Engineer: The target is chloroplast translation initiation factor IF-1: MNKQGLFQMEGLVIESLPNAMFRVRLQNGFVILAHISGKIRRNYIRIIVGDRVLCELTPYDLTKGRIVYRQRSTPRP

The starting minibinder is: SIYNLEITVYQEVIEIGGKRFIRIDRVDLKDENGNVETVPTTLPFNAEDKELARKIMKQIEMLKGFSLSEAKEILRRRFEYLEEKLKQQ

Folding the sequences together gives this model.
Amino acid sequence: MNKQGLFQMEGLVIESLPNAMFRVRLQNGFVILAHISGKIRRNYIRIIVGDRVLCELTPYDLTKGRIVYRQRSTPRP
Amino acid sequence: SIYNLEITVYQEVIEIGGKRFIRIDRVDLKDENGNVETVPTTLPFNAEDKELARKIMKQIEMLKGFSLSEAKEILRRRFEYLEEKLKQQ
């Protein structure tokens, strides 16, 4: 839980959808619909299938979230 | 690592005006160490509304990925919200 009372969970991007939306499989195994955050958009961070991301969730509907961070992975050739 | 809470939903079938409702009375959350937290509620929903029932149960099952304290707070906030919405009817 972050300091603003919102909940965060890691997940894997499994599908790219129109309008900067994605399906993300959270570490609890459930798939949610996530929109990118303004910070992700402003910094031109590209989200693609296979990326590991941190999602911000509201307690009122855990099936919808916001991608707030793309986790850095080991570079690949 | 993934938290794997044991979740038990206590509910009753009640009848109001000839229609069947499921009333959730409480949800118990148990962590891997045996600590238990209880979140009480009196939230009824239409037993024949299968889409709503599935959504409610899915939201509860998604709590398995949270710590005991996080799951308790999520449920408290969600039940408080839903109970407040019922008062507006």

Where do they meet?

Analyst: Two binder helices and their connecting loop cover target strand residues including M9, F30 and L57, and loop residues including M1, F7, N28 and P59 through T63. All complexes here are modeled, so every binding outcome is a prediction.

Engineer: Take Q to K at position 59 and E to R at position 73. In the first helix, Q59 hydrogen-bonds to target D61 and the L62 backbone; in the second, E73 touches target F7. Tighter, looser or the same?

Analyst: Much looser, by prediction. No reliable pose emerges, so contacts cannot explain it. The start remains the incumbent.

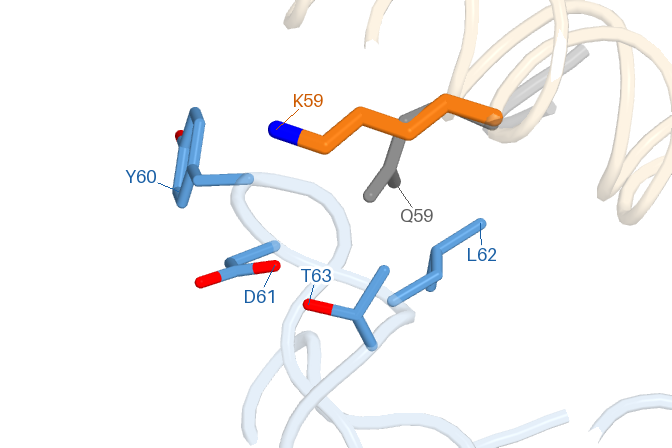
Q to K at position 59 near target D61 and L62, with the old side chain gray, the new orange and target residues blue. In every panel, a dashed line is a polar contact in that particular model; the discussion ignores those that don't recur across predictions.

Engineer: Try Q to F at position 59 with E to G at position 70, where the second helix touches target F7 and hydrogen-bonds to the M1 backbone. Stronger or weaker?

Analyst: Predicted weaker, with uncertain placement. Neither new side chain can hydrogen-bond, which may matter.

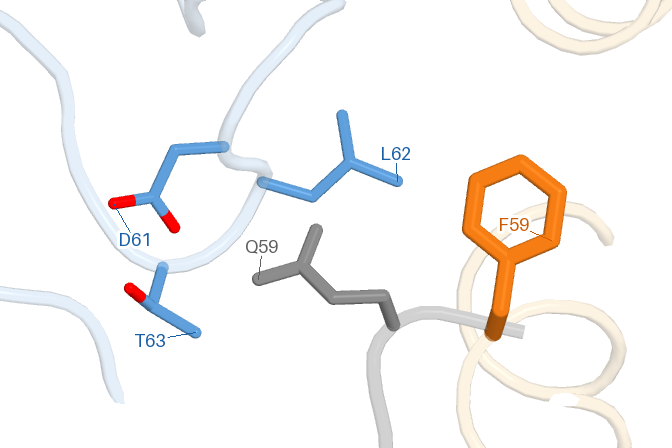
Q to F at position 59 near target D61, L62 and T63.

Engineer: In the first helix, K58 lies against target F30 and T63, and L63 grazes target L62. How does K to R at position 58 with L to P at position 63 bind?

Analyst: Far more weakly than the incumbent in the model, without a dependable pose. Proline could disrupt the helix, though its effect is not isolated.

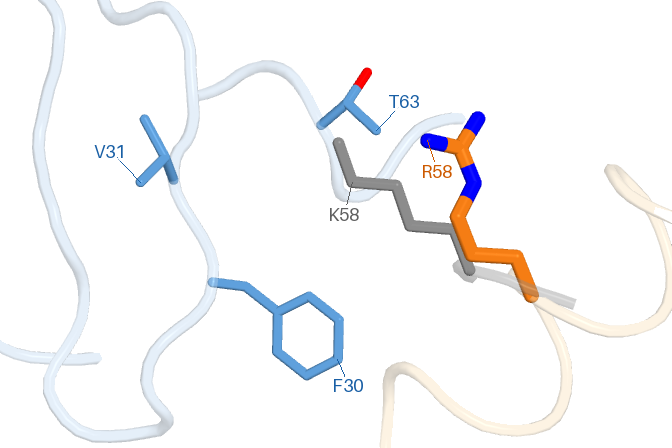
K to R at position 58 near target F30 and T63.

Engineer: What is the verdict on E to F at position 61 and M to Y at position 62? Both first-helix residues contact target F30, and M62 also reaches target L62 and T63.

Analyst: Much looser, the prediction says, and the pose is unresolved. Neighboring new rings may crowd this patch.

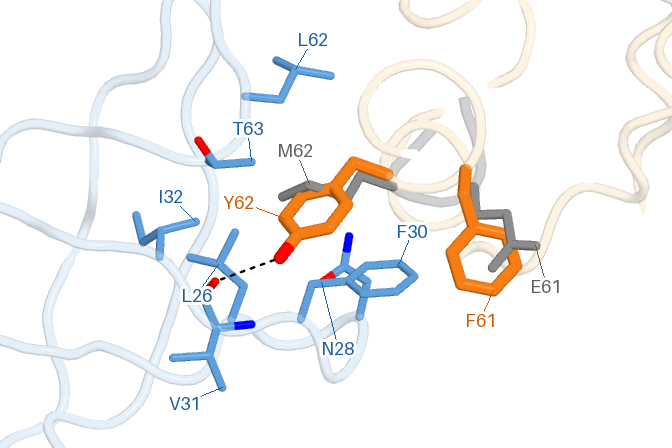
E to F at position 61 and M to Y at position 62 around target F30, L62 and T63.

Engineer: Loop residue F66 covers target F7, M9 and L62; second-helix I74 meets target F7 and P59. Is F to L at position 66 with I to Y at position 74 stronger or weaker?

Analyst: Predicted far weaker, with no trustworthy pose. Shrinking one hydrophobic side chain and adding a hydroxyl-bearing ring at the other may spoil the fit.

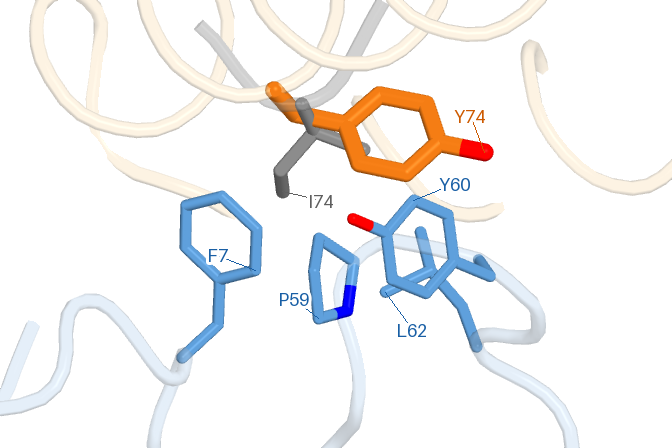
I to Y at position 74 near target F7, P59 and L62.

Engineer: Describe A to S at position 71 with R to F at position 78, both in the second helix. A71 has no lasting target contact; R78 rests against target Y60 and hydrogen-bonds to its backbone.

Analyst: This design is predicted to bind more tightly and becomes the incumbent. F78 keeps the Y60 contact without the hydrogen bond, while S71 stays off the target. Binder Q59 trades its hydrogen bond to target D61 for one to the P59 backbone. Pairing aromatic rings plausibly helps, but serine could contribute too.

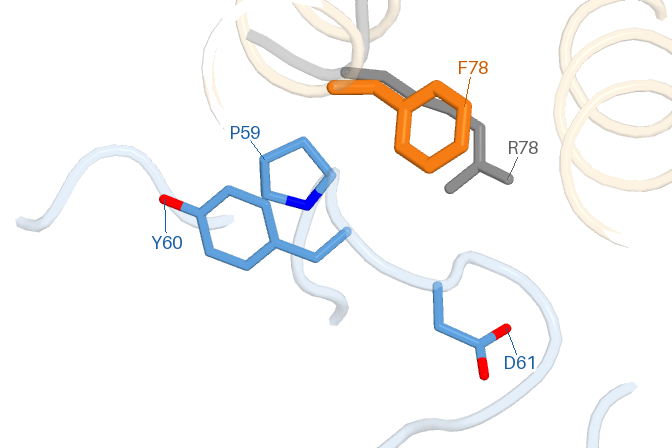
R to F at position 78 beside target Y60.

Engineer: Now M to Y at position 62, against target F30, L62 and T63, plus G to S at position 65, whose first-helix backbone hydrogen-bonds to target N28. Your verdict?

Analyst: Looser, as computed. Y62 keeps those contacts and adds a hydrogen bond to the target V31 backbone, and S65 bonds to N28. Binder E73 leaves target F7, but the contacts offer no clear explanation.

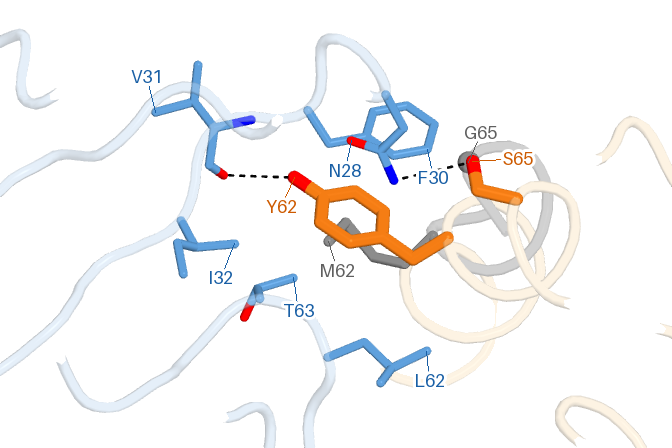
M to Y at position 62 and G to S at position 65 near target N28, F30 and V31.

Engineer: Is L to D at position 63 with F to S at position 66 stronger or weaker? L63 skims target L62, and F66 now covers target M9, L57 and L62.

Analyst: Far weaker in prediction, with no settled pose. Polar replacements probably suit this greasy patch poorly.

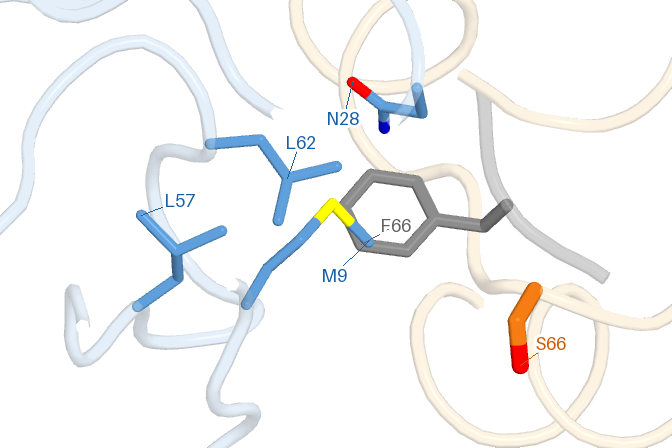
F to S at position 66, overlaid on the incumbent's pose, near target M9, L57 and L62.

Engineer: How does S to N at position 1 with E to D at position 70 compare? Terminal S1 brushes target N28, and E70 touches target F7.

Analyst: It is expected to bind about as the incumbent does, and is not kept. N1 brushes target Q27 instead and D70 still meets F7, so little changes.

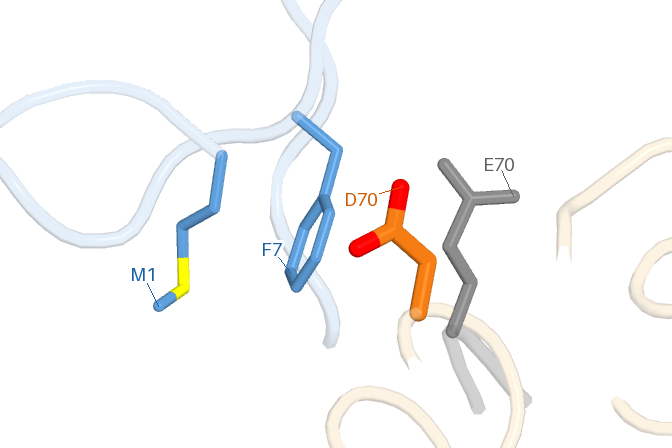
E to D at position 70 near target M1 and F7.

Engineer: Give a verdict on Q to R at position 59 and I to V at position 74. Q59 hydrogen-bonds to the target P59 and L62 backbones; I74 contacts target F7, P59 and L62.

Analyst: Predicted much looser, with no credible pose. Arginine may be too long for that backbone bonding, or valine too small to fill its space.

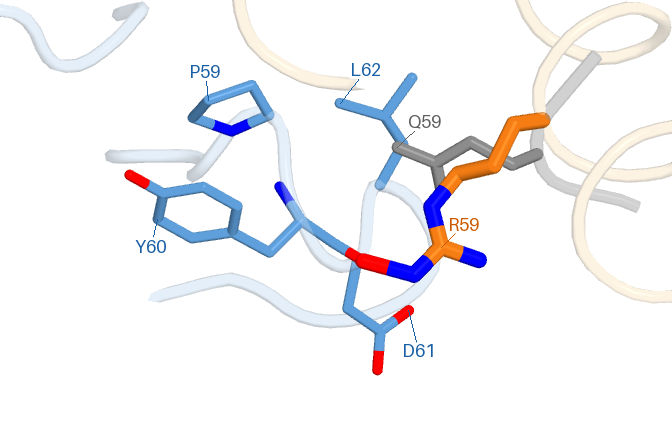
Q to R at position 59 near target P59, D61 and L62.

Engineer: Take F to V at position 66, over target M9, L57 and L62, with I to W at position 74, over target F7, P59 and L62. Stronger or weaker?

Analyst: Much weaker, as modeled, and its placement is unclear. Valine may leave a gap, or tryptophan may be too bulky.

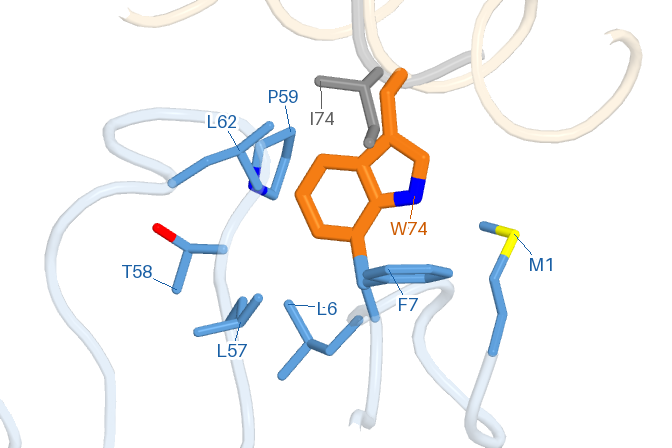
I to W at position 74 near target F7, P59 and L62.

Engineer: Describe Q to N at position 59 with I to F at position 74, where the old residues both contact target P59 and L62, and I74 also meets F7.

Analyst: Predicted binding is tighter, making this the incumbent. N59 hydrogen-bonds to target D61 and the L62 backbone, F74 lies against target F7 and L62, and binder K55 now reaches target D61. A shorter amide may suit the loop and a plain ring the hydrophobic patch, but their contributions cannot be separated.

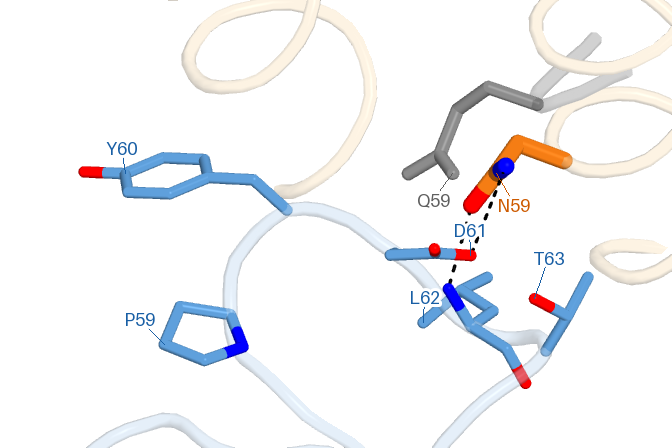
Q to N at position 59 near target D61 and L62.

Engineer: Next, A to R at position 53, a first-helix site with no regular target contact, and E to D at position 70. E70 now touches target F7 and M1, bonding to the M1 backbone. Tighter, looser or the same?

Analyst: Looser, by prediction. R53 stays off the target and D70 keeps only F7. Binder K55 loses target D61, and N59 loses its hydrogen bond there. Since aspartate was tolerated earlier, arginine may be acting indirectly.

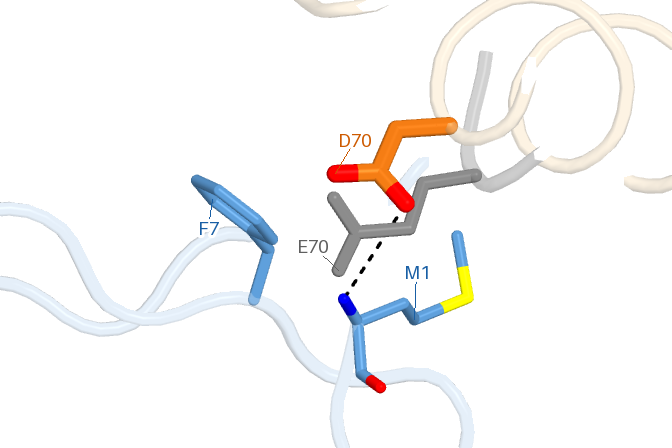
E to D at position 70 beside target M1 and F7.

Engineer: Pair E to D at position 70, from those same contacts, with K to I at position 58, where lysine lies along target F30 and T63. Stronger or weaker?

Analyst: Predicted stronger, and both mutations enter the incumbent. D70 retains the M1 and F7 contacts, backbone hydrogen bond included, while I58 only grazes F30 and T63. Binder N59 gains contact with target L62 but loses its hydrogen bond to D61. Aspartate has accompanied mixed outcomes, which hints at isoleucine helping, though contacts do not show how.

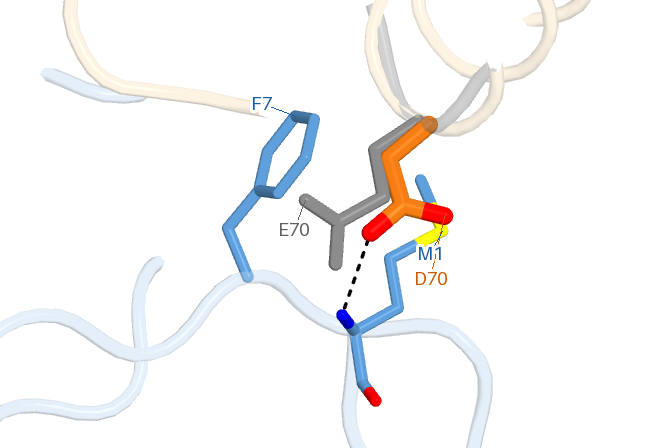
E to D at position 70 with target M1 and F7.

Engineer: In the second helix, R77 hydrogen-bonds to the target G5 backbone and Y81 leans on target Y60. How does R to N at position 77 with Y to F at position 81 bind?

Analyst: More weakly, in the model, so the incumbent stands. F81 keeps Y60, but N77 merely brushes that residue and loses G5. Asparagine is probably too short to reach.

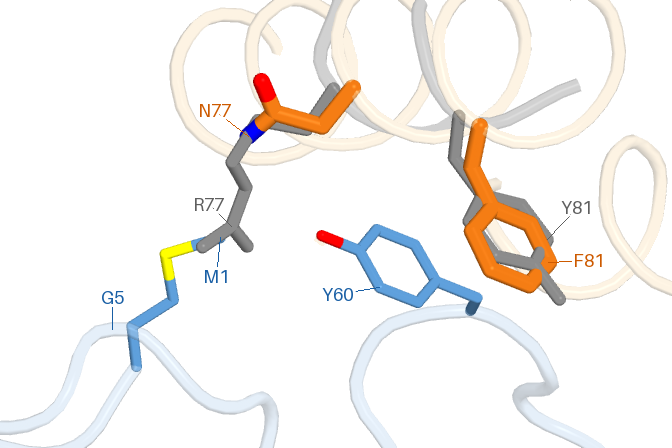
R to N at position 77 and Y to F at position 81 near target G5 and Y60.

Engineer: What is the verdict on I to Q at position 2 and F to V at position 74? Near the binder's N-terminus, I2 contacts target Q27 and N28; F74 meets target F7 and L62.

Analyst: Predicted much looser. Q2 has no persistent target contact. V74 touches F7, P59 and L62 but presumably fills less space, and binder N59 stops resting against target D61. Either mutation could be responsible.

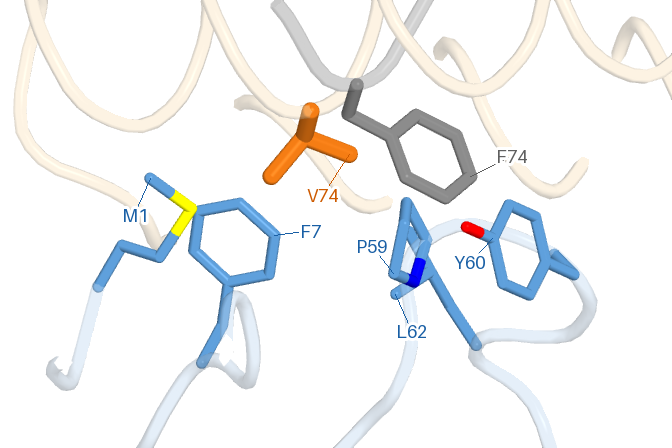
F to V at position 74 near target F7, P59 and L62.

Engineer: Which design is best overall?

Analyst: The incumbent carrying I58, N59, D70, S71, F74 and F78. It is predicted to bind far better than the start, with a confidently modeled interface: SIYNLEITVYQEVIEIGGKRFIRIDRVDLKDENGNVETVPTTLPFNAEDKELARKIMINIEMLKGFSLSDSKEFLRRFFEYLEEKLKQQ

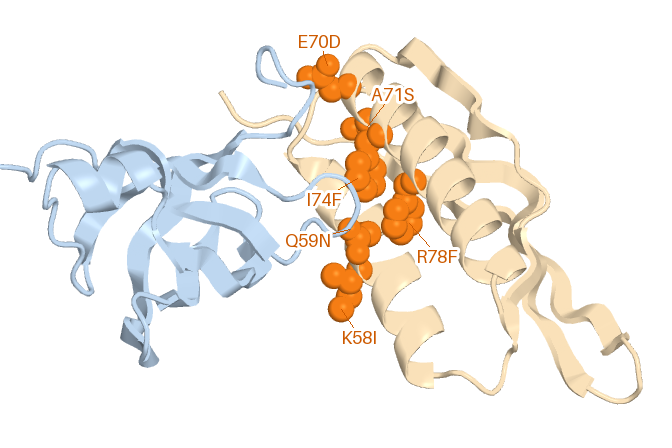
The final complex, with the target pale blue, the binder pale orange and side chains that differ from the start as orange spheres.

Engineer: What does this target want from a binder?

Analyst: The predictions favor hydrophobic cover: binder M62 on target F30 and L62, F66 on target F7, M9 and L57, and F74 on target F7 and L62, with aromatic F78 and Y81 against target Y60. Around that, they favor a short amide at binder 59 for the target L62 backbone, K55 forming a salt bridge with target D61, an acidic residue at 70 for the target M1 backbone, and a long R77 for the target G5 backbone.

They disfavor designs with a smaller residue at binder 66, valine, tyrosine or tryptophan at 74, tyrosine at 62, proline or aspartate at 63, and basic or aromatic residues at 59. Every mutation comes paired with another, so these preferences remain inferences.